# Reading a nanobody interface on crystal protein ET79

The target is crystal protein ET79 from Bacteroidota, and the sequence used here may be a single domain of it.

Target sequence: MARSVKMTVNNNTGKVLKLRPQEPVHGKFTSGPPATIEASGSWTCTTRTGGSYGPEGTVTYETDGGNTTVEFYYNHPVGSGASSYRVSANPSDSMGYEIKGSFKGHDQNITFELYPIS

The binder is a nanobody (VHH) of 123 residues.

Starting design: QVQLVESGGGLVQAGGSLRLSCAASGRAFFNYVMGWFRQAPGKERESVAAISGRRGTTHYADSVKGRFTISRDNSKNTVYLQMNSLKPEDTAVYYCAAQQQQLGLKIELYDYWGQGTQVTVSS

The two are predicted to dock like this:
């Protein structure tokens, strides 16, 4: 059974995010990460045809001239394994974030909300 | 690199109430999902409740819904568990835990743990 994850970043930081190009560890992008995210951007990763692994990977964006990064990790395994998602900012207190979604089902929609530090 | 310290445990009669606190140290508390877990003697550690960092969205184990309330105060880096209508089966060591992943009750999501505080509910 195929697995898919659509990931949406809602960027409320007031900063433009620029993509560091990456390929998934497992799966393939059917809609690739946008080169920049101003207000919102999304990508979708799915099981490769004939593949044994669900979507997994990291998408990293940078801002502040490369001095700040934010990394979005996703893992939606086939079988009974639990899906997991993580946001990692460097510096760790450079932005706020929250992960939203039901985290259930074969085709998941995950939202990463980003906020400024005030 | 978060340190967690629970307090507020003790002995209480069935039907009573108790409020647990968990003081967190470390940077960016507002980004952490916080949870309460418990472990009774001879049993596996089980989830009780979880709360998201910024929105305060909550999830509860079925066994405590309607009786327990998780809350947080990000200005004090503190998470609370208000336990009402306590039963002898609520007797356990209660643990505060933290994680930076999605909101959830699954124990494997949690990276940081406190030392625990004992809650004893007498009949």
């Amino acid at each position: 059974m195929a697995r898919s994850v659509k990931m949406t970043v809602n960027n409320n930081t007031g900063k433009v995010l620029k993509l560091r190009p990456q390929e998934p560890v497992h799966g393939k992008f059917t809609s690739g990460p946008p080169a920049t995210i101003e207000a919102s951007g999304s990508w979708t990763c799915t099981t490769r045809t004939g593949g044994s692994y669900g979507p997994e990977g990291t998408v990293t964006y940078e801002t502040d001239g490369g001095n700040t990064t934010v990394e979005f990790y996703y893992n939606h395994p086939v079988g009974s394994g639990a899906s997991s998602y993580r946001v990692s900012a460097n510096p760790s207190d450079s932005m706020g974030y929250e992960i939203k979604g039901s985290f259930k089902g074969h085709d998941q929609n995950i939202t990463f909300e980003l906020y400024p530090i005030s | 690199q978060v340190q967690l310290v629970e307090s507020g445990g003790g002995l209480v009669q069935a039907g009573g109430s108790l409020r647990l606190s968990c003081a967190a140290s470390g940077r960016a508390f507002f980004n952490y999902v916080m949870g309460w877990f418990r472990q009774a003697p001879g049993k596996e550690r089980e989830s009780v409740a979880a709360i998201s960092g910024r929105r305060g969205t909550t999830h509860y184990a079925d066994s405590v819904k309607g009786r327990f309330t998780i809350s947080r105060d990000n200005s004090k880096n503190t998470v609370y568990l208000q336990m009402n209508s306590l039963k002898p089966e609520d007797t356990a060591v209660y643990y505060c835990a933290a994680q930076q992943q999605q909101l959830g009750l699954k124990i494997e999501l949690y990276d940081y743990w406190g030392q625990g505080t004992q809650v004893t509910v007498s009949s």

The site on the target takes in strand residues S84 to V87, G96 to K100 and Y115, along with loop residues A82, S83, S92, D93, M95, F103, P116 and I117. The nanobody meets it with its three binding loops, CDR1, CDR2 and CDR3. Numbering runs sequentially along each chain and follows no antibody scheme.

Every structure and binding effect here is a model prediction, and none is an experimental finding. Each candidate is made from the baseline, the best design so far, and compared with it.

## Hydrophobic side chains in CDR3 and CDR1

Does L103I weaken the interaction between the binder and the target?

Prediction: Yes, it weakens the interaction. The binder's L103, in CDR3, only grazes the target's F103, and with isoleucine the complex cannot be modelled reliably. Isoleucine branches closer to the backbone and might disturb the loop, but so faint a contact does not explain the loss. Leucine stays.

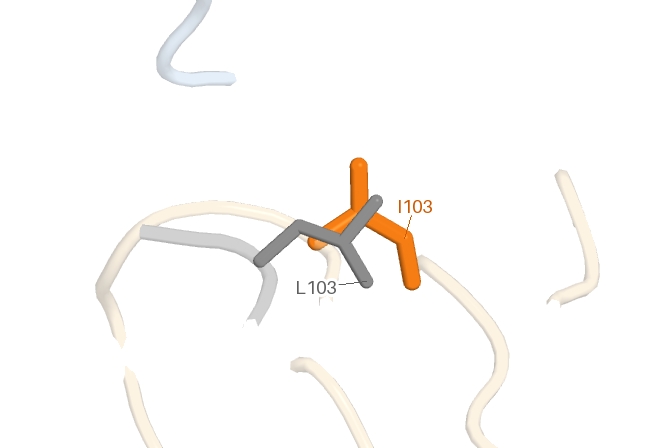
L103I in close-up, with the old side chain gray and the new one orange; target residues, blue in these views, are too distant to appear here. Throughout, dashed lines are the polar contacts of just the one model drawn; the text counts only contacts that most of the models share.

Which label fits F30H: beneficial, detrimental or neutral?

Prediction: Neutral. In CDR1, F30 rests against the target's G96 and I117. Histidine offers a smaller, more polar ring, which may be an adequate substitute, though its placement is too uncertain to say which contacts survive. The baseline keeps F30.

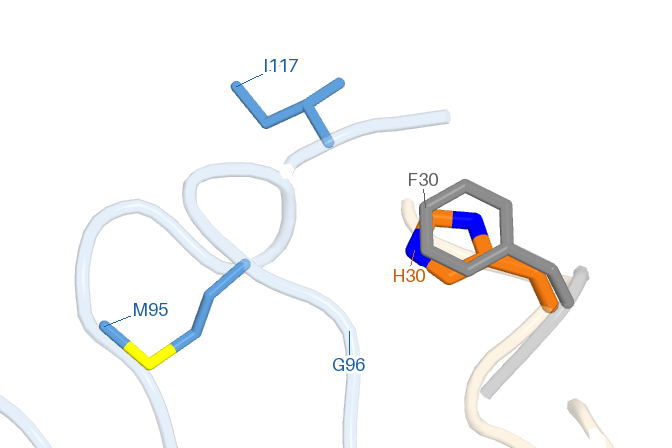
F30H beside the target's M95, G96 and I117.

## CDR2 along the target strand

Could S52P boost the binder's affinity for the target?

Prediction: No, it likely reduces binding. S52 in CDR2 makes a hydrogen bond to the target's E98. Proline has no hydroxyl to offer and also constrains the backbone, either of which could account for the loss. The candidate yields no dependable model of the complex, and serine is retained.

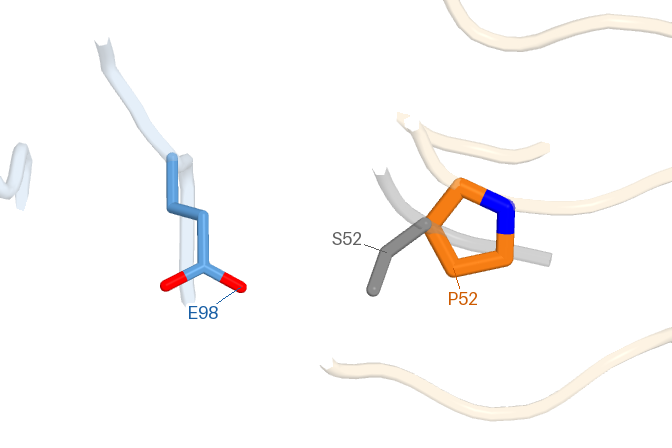
S52P with the target's E98.

How does binding shift, if at all, with R55E?

Prediction: It shifts sharply upward. R55 in CDR2 lies against the target's E98 and shares a backbone hydrogen bond with it, but also brings a positive charge close to the target's K100. Glutamate keeps both contacts with E98 and forms a salt bridge with K100.

The new negative charge does sit near E98, but trading repulsion for attraction at K100 apparently outweighs that. Elsewhere, the binder's R54 gains a backbone hydrogen bond with E98, Q101 gains a hydrogen bond to the target's S84, and Q102 pairs backbone to backbone with the target's Y85. This candidate becomes the baseline.

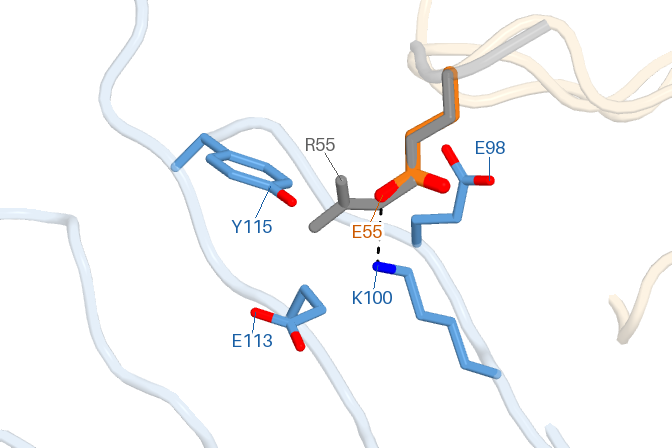
R55E among the target's E98, K100, E113 and Y115.

## Across the three loops

Do F30Y, G104S and L109W together raise, lower or preserve binding?

Prediction: They raise it. Y30 keeps phenylalanine's packing against the target's G96 and I117, and its hydroxyl can now reach the backbone of D93 for a hydrogen bond. In CDR3, L109 has no lasting contact with the target, whereas the larger W109 settles against S84. Position 104 makes no consistent contact as either glycine or serine.

The binder's E55 also gains packing with the target's K100, and K106 with A82. Two links disappear: Q101's hydrogen bond to S84 and a salt bridge from the binder's D111 to the target's R86. No single mutation can take the credit, and all three enter the baseline.

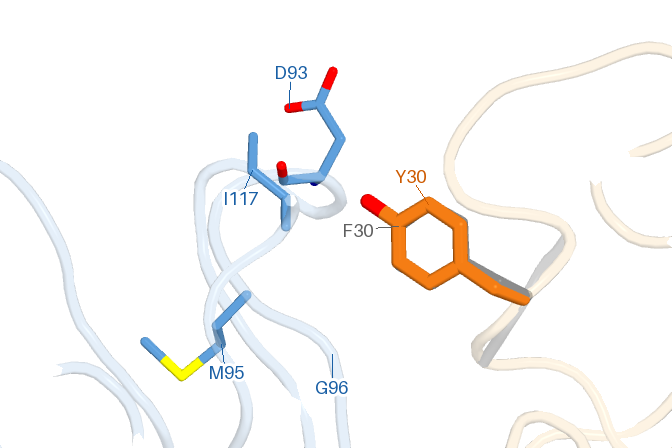
F30Y next to the target's D93, M95, G96 and I117.

What is the impact of Y30R, S52Y and R54K on binding strength?

Prediction: Binding strength drops steeply. In the baseline, Y30 contacts the target's D93, G96 and I117, and S52 bonds to E98. R54 lies across G96, Y97 and Y115 and has its backbone hydrogen bond with E98.

The candidate cannot be placed with confidence. A charge at 30, a bulky ring at 52 and the loss of arginine's flat guanidinium group at 54 are all plausible causes, and they cannot be separated here. None is carried forward.

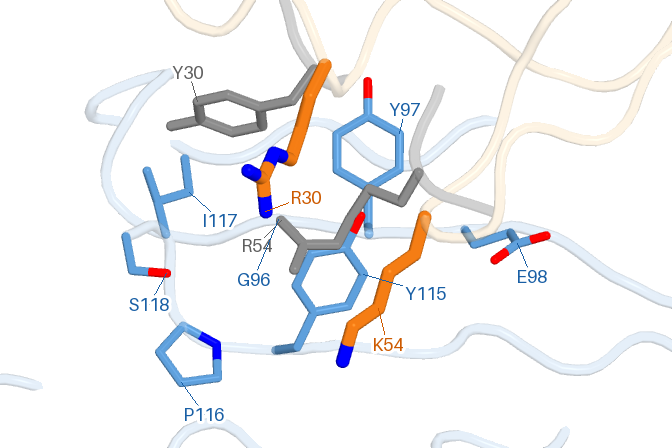
R54K and Y30R near target residues including G96, Y97, E98, Y115 and I117.

## CDR2 around the target's E98

Does S52T weaken the binder's hold on the target?

Prediction: Yes, it weakens it. Threonine preserves serine's hydrogen bond to the target's E98 and even adds packing against that residue, so the contacts alone do not explain the result. Taken with the proline candidate, it suggests that this position has little tolerance for a change of shape near the backbone. S52 remains.

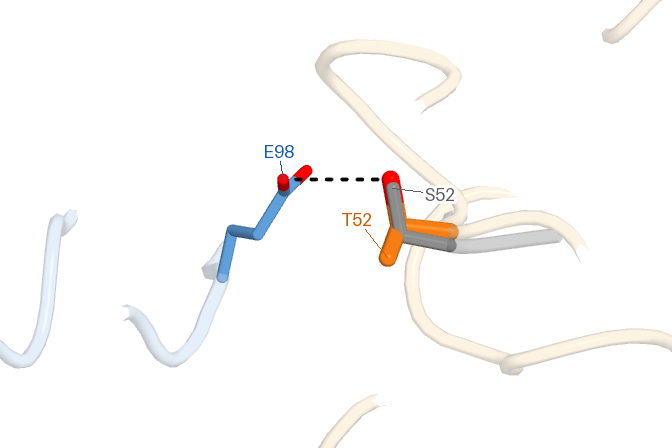
S52T alongside the target's E98.

Is the combination of R54Y, E55T and W109E beneficial, detrimental or neutral?

Prediction: Strongly detrimental. These mutations replace the arginine lying on the target's G96, Y97 and Y115, the glutamate paired with K100, and the tryptophan resting on S84. No trustworthy arrangement of the complex emerges. Threonine cannot form the salt bridge with K100, which makes it a reasonable suspect, but the other two mutations may matter as much. The baseline is unchanged.

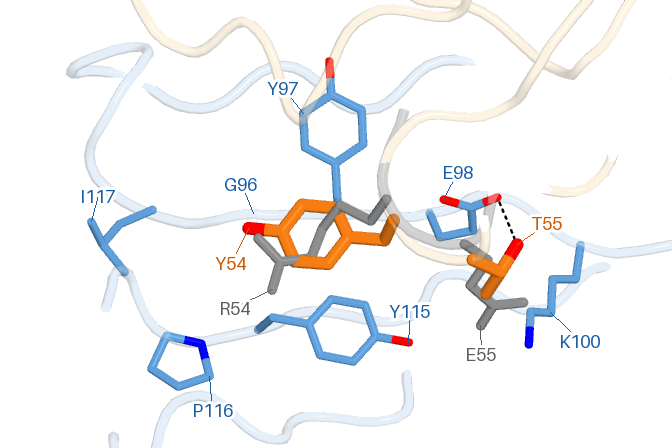
R54Y and E55T facing target residues including Y97, E98, K100 and Y115.

## CDR1 against the target backbone

Could N31L strengthen binding?

Prediction: No, it likely reduces binding by a wide margin. N31 in CDR1 hydrogen bonds to the backbone of the target's M95 and Y97 while nestling against G96 and Y97. Leucine is similar in size but cannot make those side-chain bonds, and the candidate has no reliable fit on the target. This patch of backbone seems to need a polar partner, and asparagine stays.

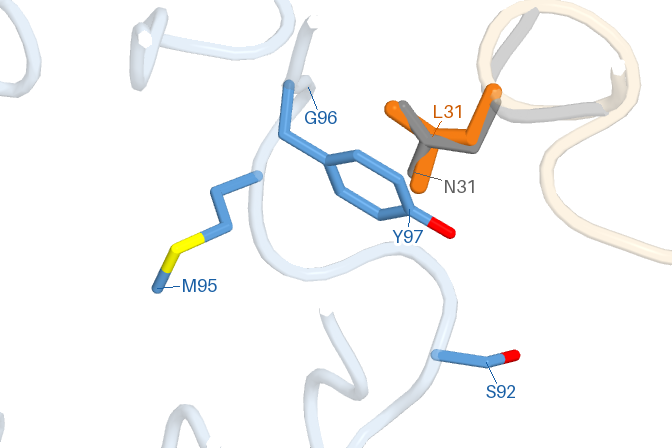
N31L, laid onto the earlier design's pose, with the target's S92, M95, G96 and Y97.

Which way does binding move, if at all, with Y30I?

Prediction: It doesn't move appreciably. Isoleucine gives up tyrosine's hydrogen bond to the target's D93 backbone and its packing on G96, and only brushes I117. The contacts would suggest a penalty, so the level result implies that neither the ring nor that hydrogen bond is essential. The baseline keeps Y30.

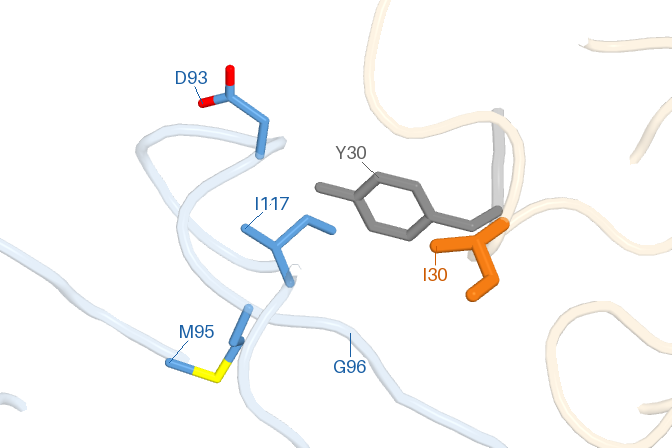
Y30I with the target's D93, M95, G96 and I117.

## The CDR2 turn and the CDR3 flank

Do S52T, G53P and E55A raise, lower or preserve binding?

Prediction: They lower it greatly. All three positions lie near the target's E98: S52 bonds to it, G53 touches it lightly, and E55 packs against it while pairing with K100. The candidate's position on the target is unresolved.

S52T is already predicted to hurt on its own. The deeper loss here may come from proline stiffening a flexible turn, from alanine removing the salt bridge, or from both. All three mutations are dropped.

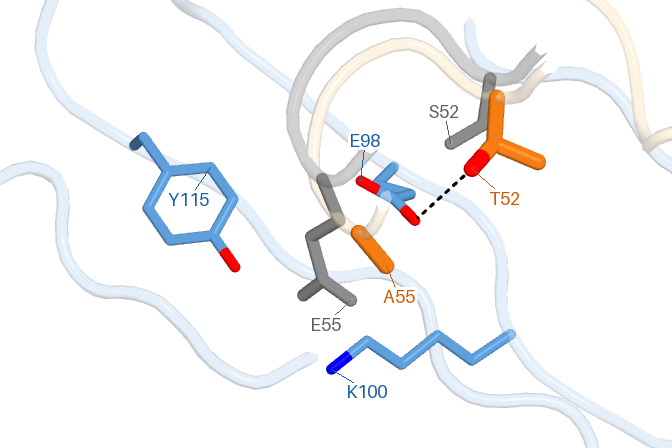
E55A and S52T near the target's E98, K100 and Y115.

What does W109Y do to binding strength?

Prediction: Binding strength is essentially unaffected. Tryptophan's packing on the target's S84 gives way to a hydrogen bond from tyrosine to the S83 backbone, and the binder's Q101 recovers its hydrogen bond to S84. The exchange looks roughly even, with either aromatic residue able to reach this edge of the site. W109 is kept.

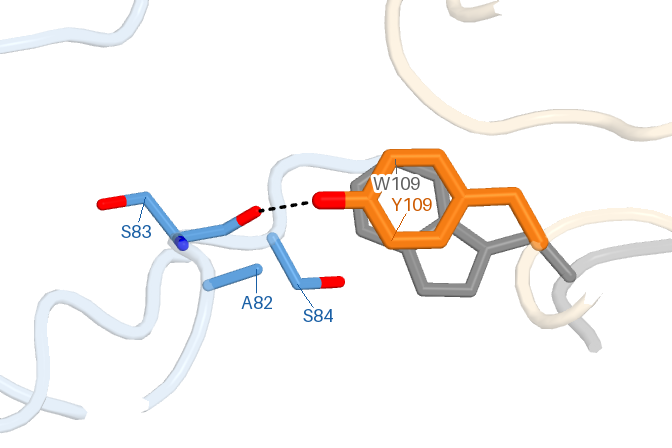
W109Y beside the target's A82, S83 and S84.

## Polar contacts in CDR1 and the loops beside it

Does Y30N weaken the interaction?

Prediction: Yes, it does. Where tyrosine reaches the target's D93, G96 and I117, asparagine holds no steady contact. Other residues pick some up: the binder's R54 and Q100 gain hydrogen bonds with the target's Y97, and R54 packs against E98. These evidently do not compensate.

Since histidine and isoleucine each match their baselines, position 30 may simply need a ring or some hydrophobic bulk, and asparagine has neither. Tyrosine stays.

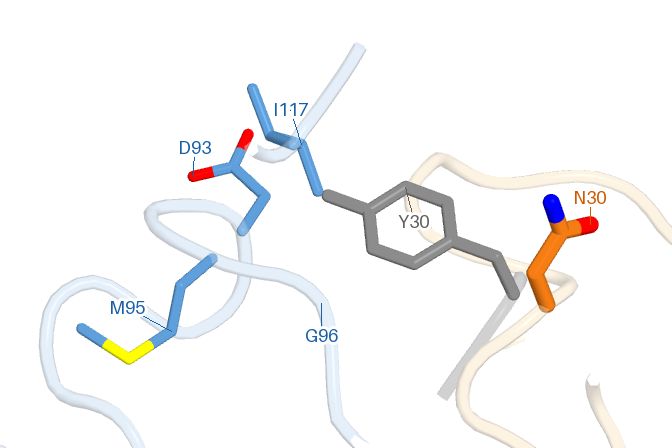
Y30N near the target's D93, M95, G96 and I117.

Which label suits Y30N, N31L and Q101M together: beneficial, detrimental or neutral?

Prediction: Detrimental, and heavily so. The two CDR1 mutations remove the side chains that bond to the target's backbone at D93, M95 and Y97, and each is predicted to hurt alone. Q101 in CDR3 only skims the target's S84, Y85, R86 and I99. With no credible model of the complex and two damaging partners, methionine's own effect cannot be read. The baseline stands.

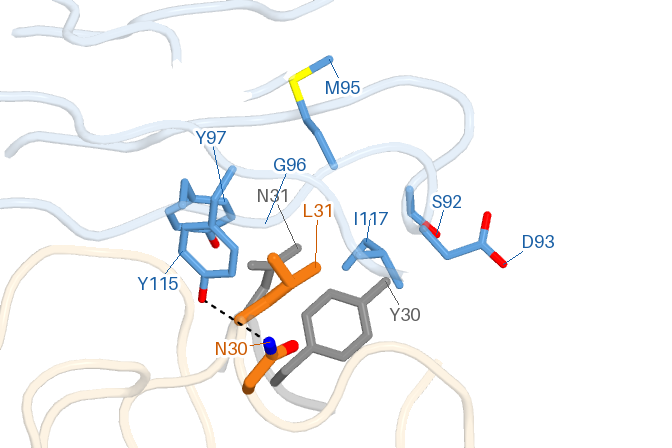
N31L and Y30N among target residues including D93, M95, G96, Y97 and I117.

Could Q101R boost affinity for the target?

Prediction: Yes, it likely boosts binding. Glutamine makes only glancing contact with the target's S84, Y85, R86 and I99. Arginine is similarly loose against S84, Y85 and I99 and no longer touches R86. It forms no new hydrogen bond or salt bridge with the target, so the contacts leave this gain unexplained. R101 joins the baseline.

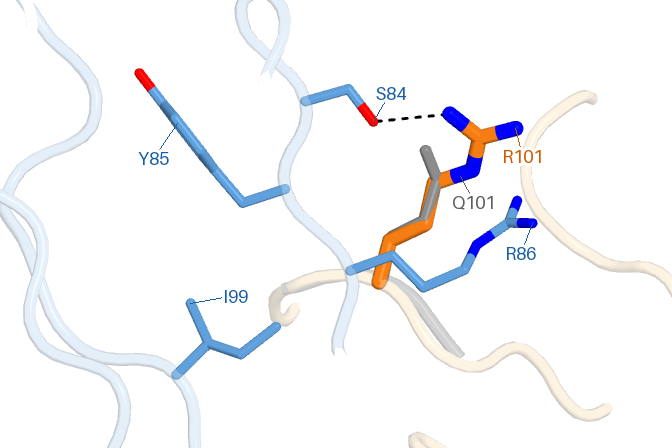
Q101R with the target's S84, Y85, R86 and I99.

How does binding shift, if at all, with G56K?

Prediction: It doesn't noticeably shift. Position 56 in CDR2 has no persistent contact with the target as either glycine or lysine. The long, charged side chain presumably finds room away from the interface. Glycine is retained.

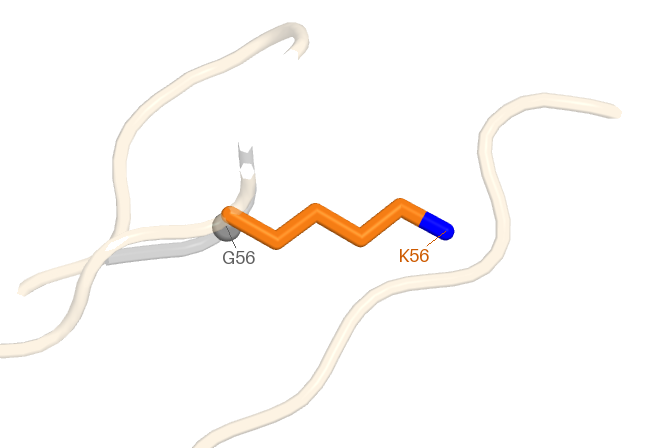
G56K, with no target residue close enough to be drawn.

## The whole interface

The best design is the Q101R candidate, which carries F30Y, R55E, Q101R, G104S and L109W. It is predicted to bind far better than the starting design, and its interface is modelled with confidence.

Final design: QVQLVESGGGLVQAGGSLRLSCAASGRAFYNYVMGWFRQAPGKERESVAAISGREGTTHYADSVKGRFTISRDNSKNTVYLQMNSLKPEDTAVYYCAAQQRQLSLKIEWYDYWGQGTQVTVSS

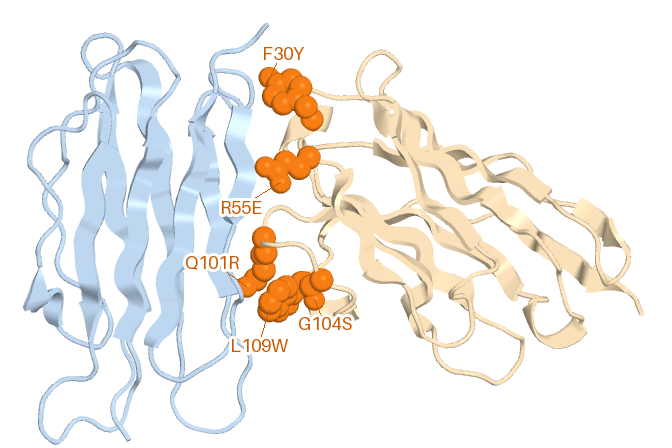
The whole final complex, with the target pale blue, the binder pale orange and the side chains that differ from the start as orange spheres.

In CDR1, the predictions favor asparagine at 31, bonded to the target's M95 and Y97 backbone. Position 30 is more permissive and appears to accept a ring or a hydrophobic side chain near G96 and I117. Tyrosine's hydrogen bond to D93 is absent from the final model, where the binder's R27 and A28 cover D93, R27 through a salt bridge.

In CDR2, they favor a small serine at 52, bonded to the target's E98, and glutamate at 55, paired with K100. That charge reversal brings the largest predicted gain. R54 contacts E98 and Y115, though it is never varied alone.

In CDR3, they favor leucine at 103 and arginine at 101, for reasons the contacts do not reveal, and accept tryptophan or tyrosine at 109. Q102, never mutated, bonds to the target's S83 and Y85 backbone and packs against I99 and F103, while Q100 rests on R86 and K106 on A82.

The choices to avoid, on these predictions, are arginine at 55 facing the target's K100, leucine in place of the polar N31, proline or threonine at 52, asparagine at 30 and isoleucine at 103.